# Antibody variants against a plant cytochrome b5 heme-binding domain protein

The target was a cytochrome b5 heme-binding domain-containing protein from a flowering plant (Mesangiospermae), possibly one domain of a longer chain. Its site combined helices and loops, with an aromatic, hydrophobic patch bordered by lysines.

Target sequence: MDLTPQQLIQFNGSDPSKPIYVAINGRIYDVTAGKSFYGPGGAYAMFAGKDASRALAKMSKNEEDICPNLDGLSEKEMDVLNDWVKKFEAKYPVVGRVVS

Starting antibody Fv: VH: EVQLVQSGAEVKKPGESLKISCKGSGYSFTDYPIAWVRQMPGKGLEWMGMIYPWDSYTRYSPSFQGQVTISADKSITTAYLQWSSLKASDTAMYYCAREDLKHGQSLAYWGQGTLVTVSS VL: DIVMTQTPLSSPVTLGQPASISCRSSQSLLELFLDTFLSWLQQRPGQPPRLLIYKASSRASGVPDRFSGSGAGTDFTLKISRVEAEDVGVYYCMQTNVEPITFGGGTKVEIK

All structures and outcomes were computed rather than measured, with each effect taken from a comparison of predicted interfaces. Binder residues carry H: (heavy chain) or L: (light chain), and target residues have no prefix. Numbering is sequential along each chain.

## The light-chain loops and their heavy-chain partners

Step 1 combined H:P33W with L:F33L. H:P33, in CDR-H1, had no consistent contact, while L:F33, in CDR-L1, lay against Y44, F47, L56, M59, S60 and K61. Predicted affinity was essentially unchanged, and the starting design was retained. The tryptophan reached K35 and S36, while the leucine gave up Y44 and S60. Gain and loss may have cancelled, or neither mattered much.

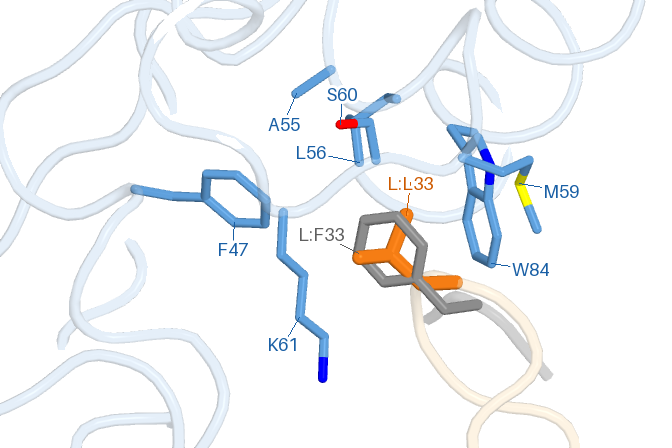
L:F33L near F47, L56, M59 and K61, with the old side chain in gray, the new one in orange and target residues in blue. These views use one predicted model apiece and draw its polar contacts as dashes; the text counts only contacts that most of the models share.

Step 2 introduced H:K102Q and L:F37Q. The CDR-H3 lysine had shared a backbone hydrogen bond with G41, and the CDR-L1 phenylalanine had rested on the target's F37 and Y44. The modelled interface deteriorated sharply, leaving no reliable pose. Since glutamine can make the same backbone bond, lost aromatic packing seemed the likelier cause.

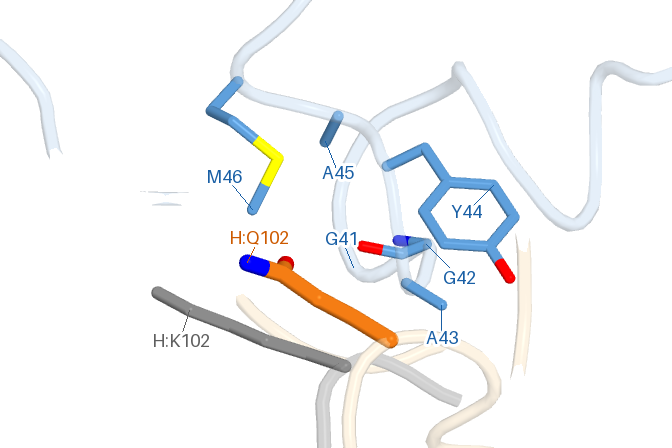
H:K102Q laid onto the earlier pose, beside G41, G42 and A43.

Step 3 paired H:W54L with L:D35Q. H:W54, in CDR-H2, had covered P40, while L:D35 had a hydrogen bond to Y44 and a salt bridge to K61. The pair was computed to be unfavorable. The binder could not be placed confidently, but the smaller surface against P40 and the missing charge opposite K61 were both plausible costs.

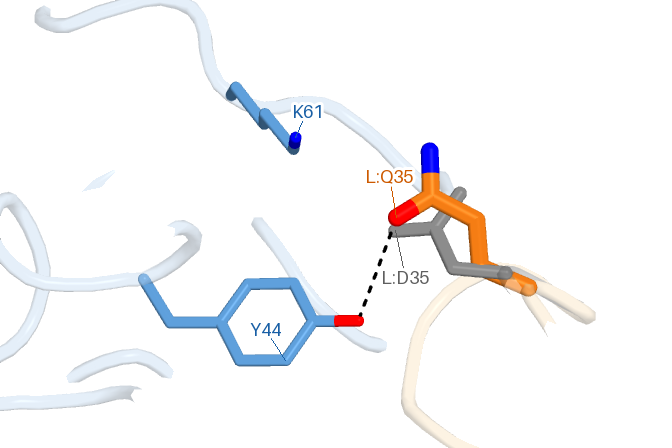
L:D35Q with Y44 and K61.

Step 4 made L:F33L together with L:V98D. The phenylalanine had occupied the patch around F47 and M59, and the CDR-L3 valine had lacked a steady partner. Predicted affinity was higher, and this became the best design so far. L:D98 formed a salt bridge with K91, and L:L33 kept the phenylalanine's contacts except L56. The new charge pair was the likely benefit, although it was not tested alone.

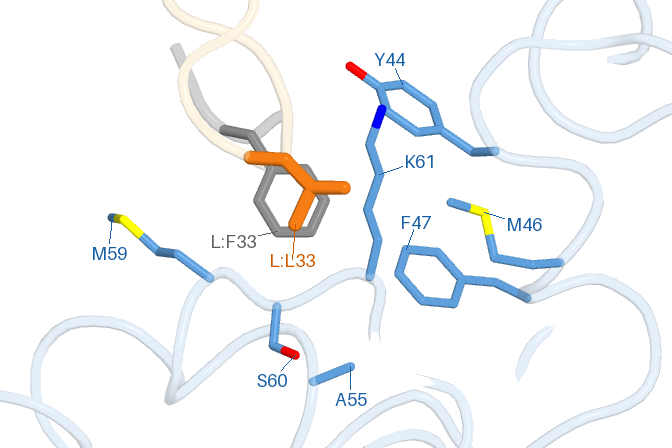
L:F33L among Y44, F47, M59, S60 and K61.

## The surfaces around K35 and F37

Step 5 changed two CDR-H2 tyrosines through H:Y52N and H:Y57Q. Both had leaned on K35, with hydrogen bonds to the backbones of S36 and T32, respectively. The edits were predicted to impair binding and were dropped. H:N52 only grazed P40, and H:Q57 scarcely reached K35. The smaller amides probably lacked both the reach for those bonds and a broad face for the lysine's hydrocarbon stem.

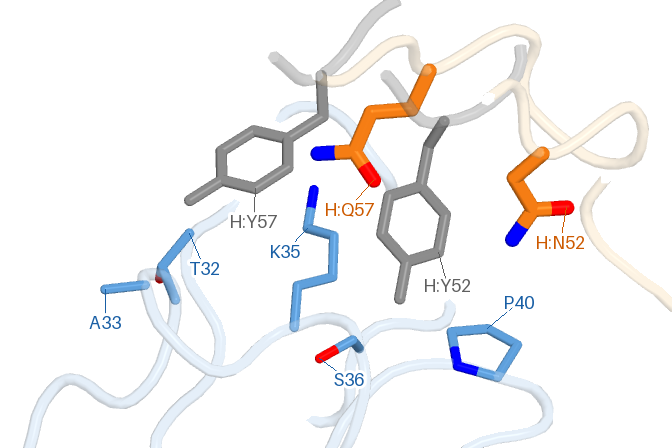
H:Y52N and H:Y57Q near T32, K35, S36 and P40.

Step 6 tried L:E31I and L:N97Y. L:E31 had touched F37 and Y44 and paired with K91, while L:N97 had just brushed F37 and K91. Predicted affinity was much lower, and no dependable pose emerged. Removing an acid beside K91, crowding the area with a tyrosine, or both could have been responsible.

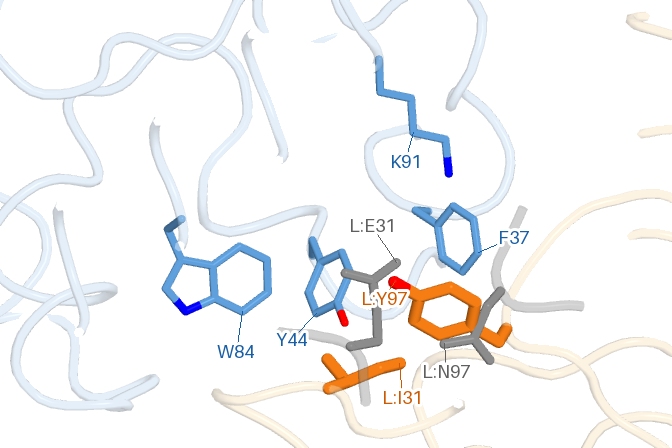
L:E31I and L:N97Y with F37, Y44, W84 and K91.

Step 7 brought in L:F37M and L:T96W. Both original residues had faced the target's F37, the phenylalanine closely and the threonine marginally. The modelled interface deteriorated. L:W96 did settle against F37, but L:M37 only skimmed Y44, L:E31 lost its packing on both rings, and L:L32 left Y38. A new ring in CDR-L3 apparently did not compensate for looser packing by CDR-L1.

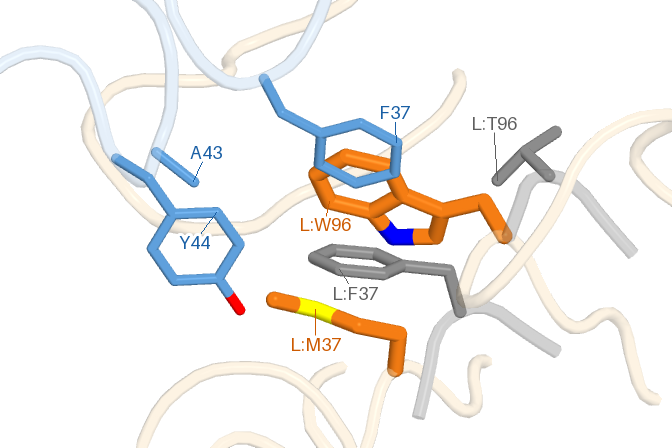
L:F37M and L:T96W beside F37, A43 and Y44.

Step 8 combined H:Y52Q, H:K102S and L:L30W. H:Y52 had engaged K35 and S36, H:K102 had lain against G41, and L:L30 had made glancing contact with W84. The set was computed to be strongly unfavorable. Without a trustworthy pose, the lost tyrosine contacts could not be separated from added bulk near W84 or the change in CDR-H3.

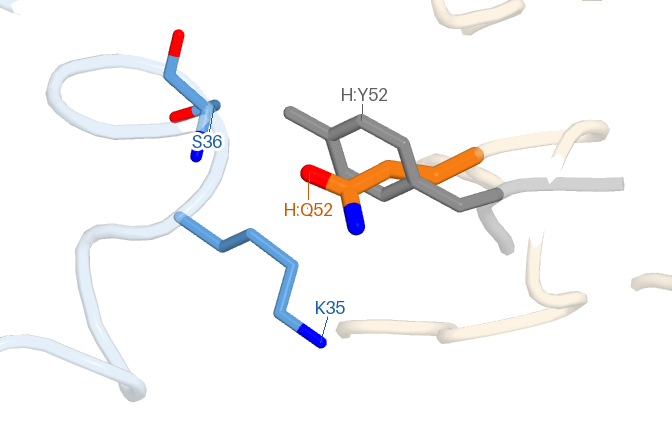
H:Y52Q next to K35 and S36.

## The hydrophobic pocket and the glycine loop

Step 9 made H:L101P and L:L32G. The CDR-H3 leucine had contacted S36 and F37. L:L32 had sat among Y38, Y44, F47, L56, W84 and F88, with a backbone hydrogen bond to Y44. Predicted affinity was lower. The proline lay against G41 and G42, and H:Q105 picked up S36 and F37, but the glycine hardly touched W84 and K87. Taking leucine out of the pocket was probably the main cost.

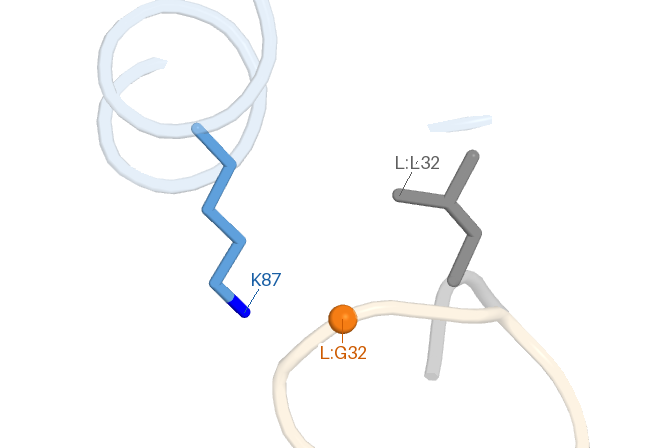
L:L32G near K87, with the old binder laid onto the new pose.

Step 10 applied H:Y52D, H:L101P and L:L32G to the best design so far, replacing the same leucines and the tyrosine on K35 and S36. This was predicted to impair binding severely, and the pose became uncertain. The larger loss than in step 9 pointed to H:Y52D, suggesting that in this background an acid could not replace the ring, even near a lysine.

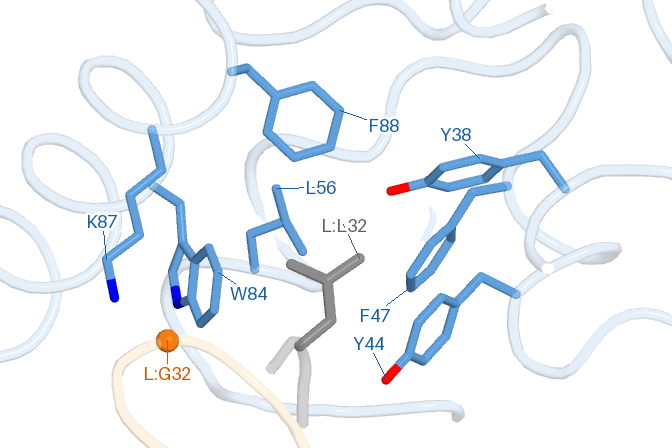
L:L32G laid onto the earlier pose, among Y38, Y44, F47, L56, W84 and F88.

## The charged rim

Step 11 tested H:D55K with H:Y57L. The aspartate had touched P16 and formed a salt bridge with K35, while the tyrosine had engaged T32 and K35. The computed effect was highly unfavorable, with no credible pose. Charge reversal probably set up repulsion with K35, and leucine had no hydroxyl to offer the T32 backbone.

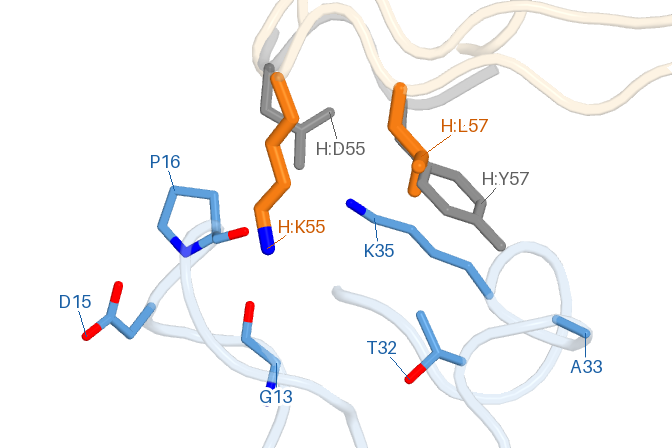
H:D55K and H:Y57L laid onto the earlier pose, near P16, T32 and K35.

Step 12 replaced two acids through H:E99I and L:D35F. H:E99, in CDR-H3, had no regular target contact, whereas L:D35 had hydrogen-bonded to Y44. The modelled interface deteriorated greatly, and no placement was reliable. Exchanging the small polar partner of Y44 for a bulky ring was the more direct explanation, though isoleucine might also have disturbed CDR-H3.

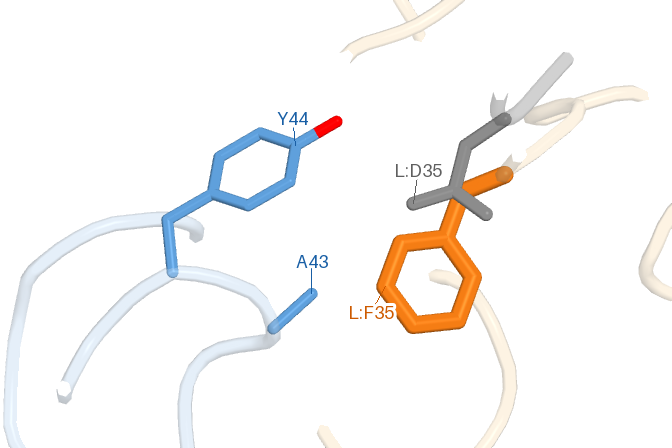
L:D35F beside A43 and Y44.

## CDR-L1 around Y44, with CDR-H1 and CDR-H3

Step 13 joined H:P33W to L:L33Q. The proline still had no steady contact, and the leucine had touched Y44, F47, M59, S60 and K61. The modelled interface improved, and both edits entered the best design so far. H:W33 covered K35 and S36, while L:Q33 lay against F37 and Y44.

Neighboring contacts shifted too. L:E31 left F37 and Y44 and gained a backbone hydrogen bond to K87. L:L34 gained one to Y44 and now sat among Y44, F47, L56, M59 and W84. The tryptophan had made the same contacts in step 1 without a net gain, so the benefit may have depended on this rearrangement of CDR-L1.

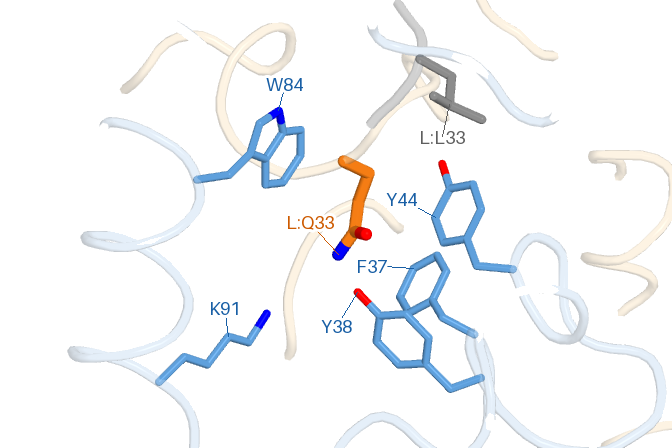
L:L33Q near F37, Y38 and Y44, with the old binder laid onto the new pose.

Step 14 made L:Q33F and L:L34I, replacing the glutamine on F37 and Y44 and the leucine in the pocket. Predicted affinity was lower, so neither edit was kept. The phenylalanine made only faint contacts. The isoleucine retained Y44, F47 and K61 but lost L56, M59, W84 and the backbone bond. Its branching close to the backbone may have suited the pocket poorly, or the adjacent ring may have displaced the loop.

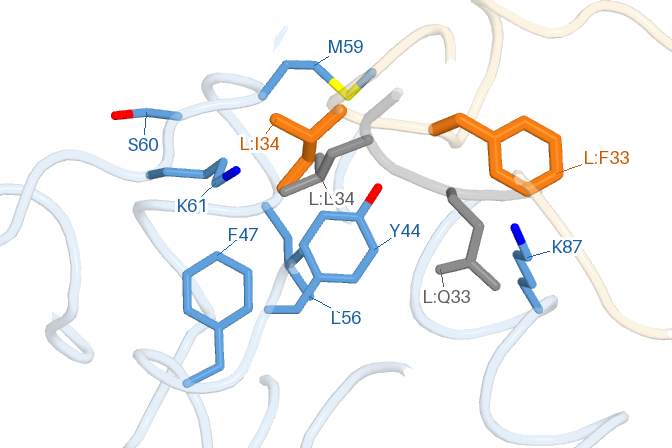
L:Q33F and L:L34I with Y44, F47, L56, M59 and K61.

Step 15 combined H:E99L, H:K102M and L:E31D. H:E99 had no stable partner on the target, H:K102 had touched G41 and bonded to its backbone, and L:E31 had its backbone hydrogen bond to K87. The edits were predicted to improve binding and were carried forward. L:D31 preserved the K87 bond, H:L99 just reached S36, and H:M102 made no lasting contact. L:F37 gained A43, while H:L101 lost S36 and F37. These contacts did not clearly explain the gain.

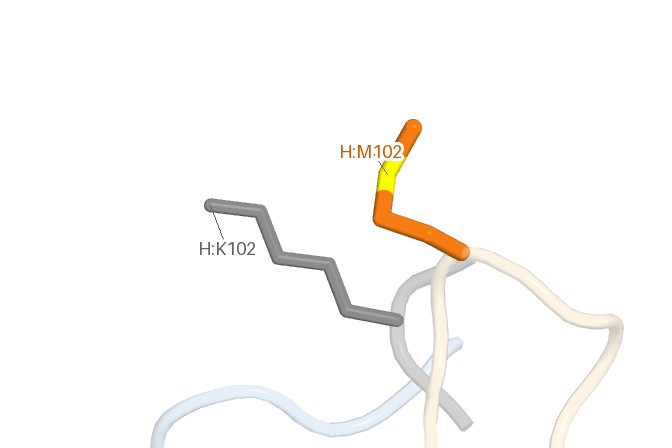
H:K102M with the old binder laid onto the new pose and no target residue close enough to draw.

## The whole interface

The design from step 15 was the best overall, with a confidently modelled interface and much higher predicted affinity than the start. It differed by H:P33W, H:E99L, H:K102M, L:E31D, L:F33Q and L:V98D.

Final sequences: VH: EVQLVQSGAEVKKPGESLKISCKGSGYSFTDYWIAWVRQMPGKGLEWMGMIYPWDSYTRYSPSFQGQVTISADKSITTAYLQWSSLKASDTAMYYCARLDLMHGQSLAYWGQGTLVTVSS VL: DIVMTQTPLSSPVTLGQPASISCRSSQSLLDLQLDTFLSWLQQRPGQPPRLLIYKASSRASGVPDRFSGSGAGTDFTLKISRVEAEDVGVYYCMQTNDEPITFGGGTKVEIK

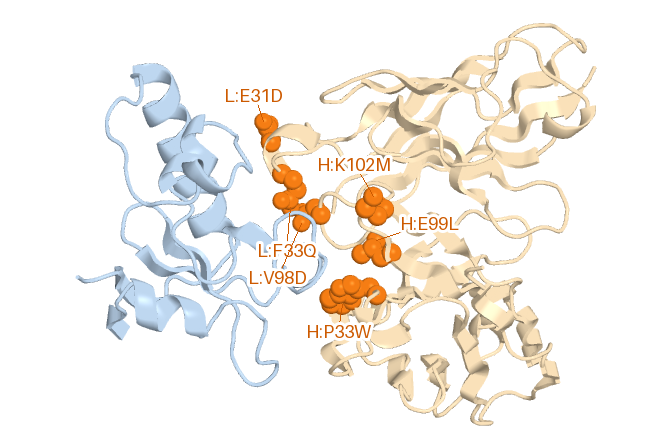
The final complex, with the target in pale blue, the binder in pale orange and side chains that differ from the start as orange spheres.

Because edits came in groups, preferences at single positions remained inferences. The predictions favored a CDR-L1 leucine in the pocket lined by Y44, F47, L56 and W84, supplied first by L:L32 and finally by L:L34. Beside it, the aromatic L:F37 and the polar L:Q33 covered F37 and Y44, while H:L101 and H:Q105 held the surface around A43.

At the rim, the predictions favored acids facing lysines: H:D55 with K35, L:D35 with K61 and L:D98 with K91. They also favored aromatic side chains around K35, notably H:W33 and H:Y57. The changes to avoid, by the same predictions, were stripping the pocket of its leucine, neutralizing or reversing the rim acids, and trading the rings of CDR-H2 or L:F37 for smaller or polar side chains.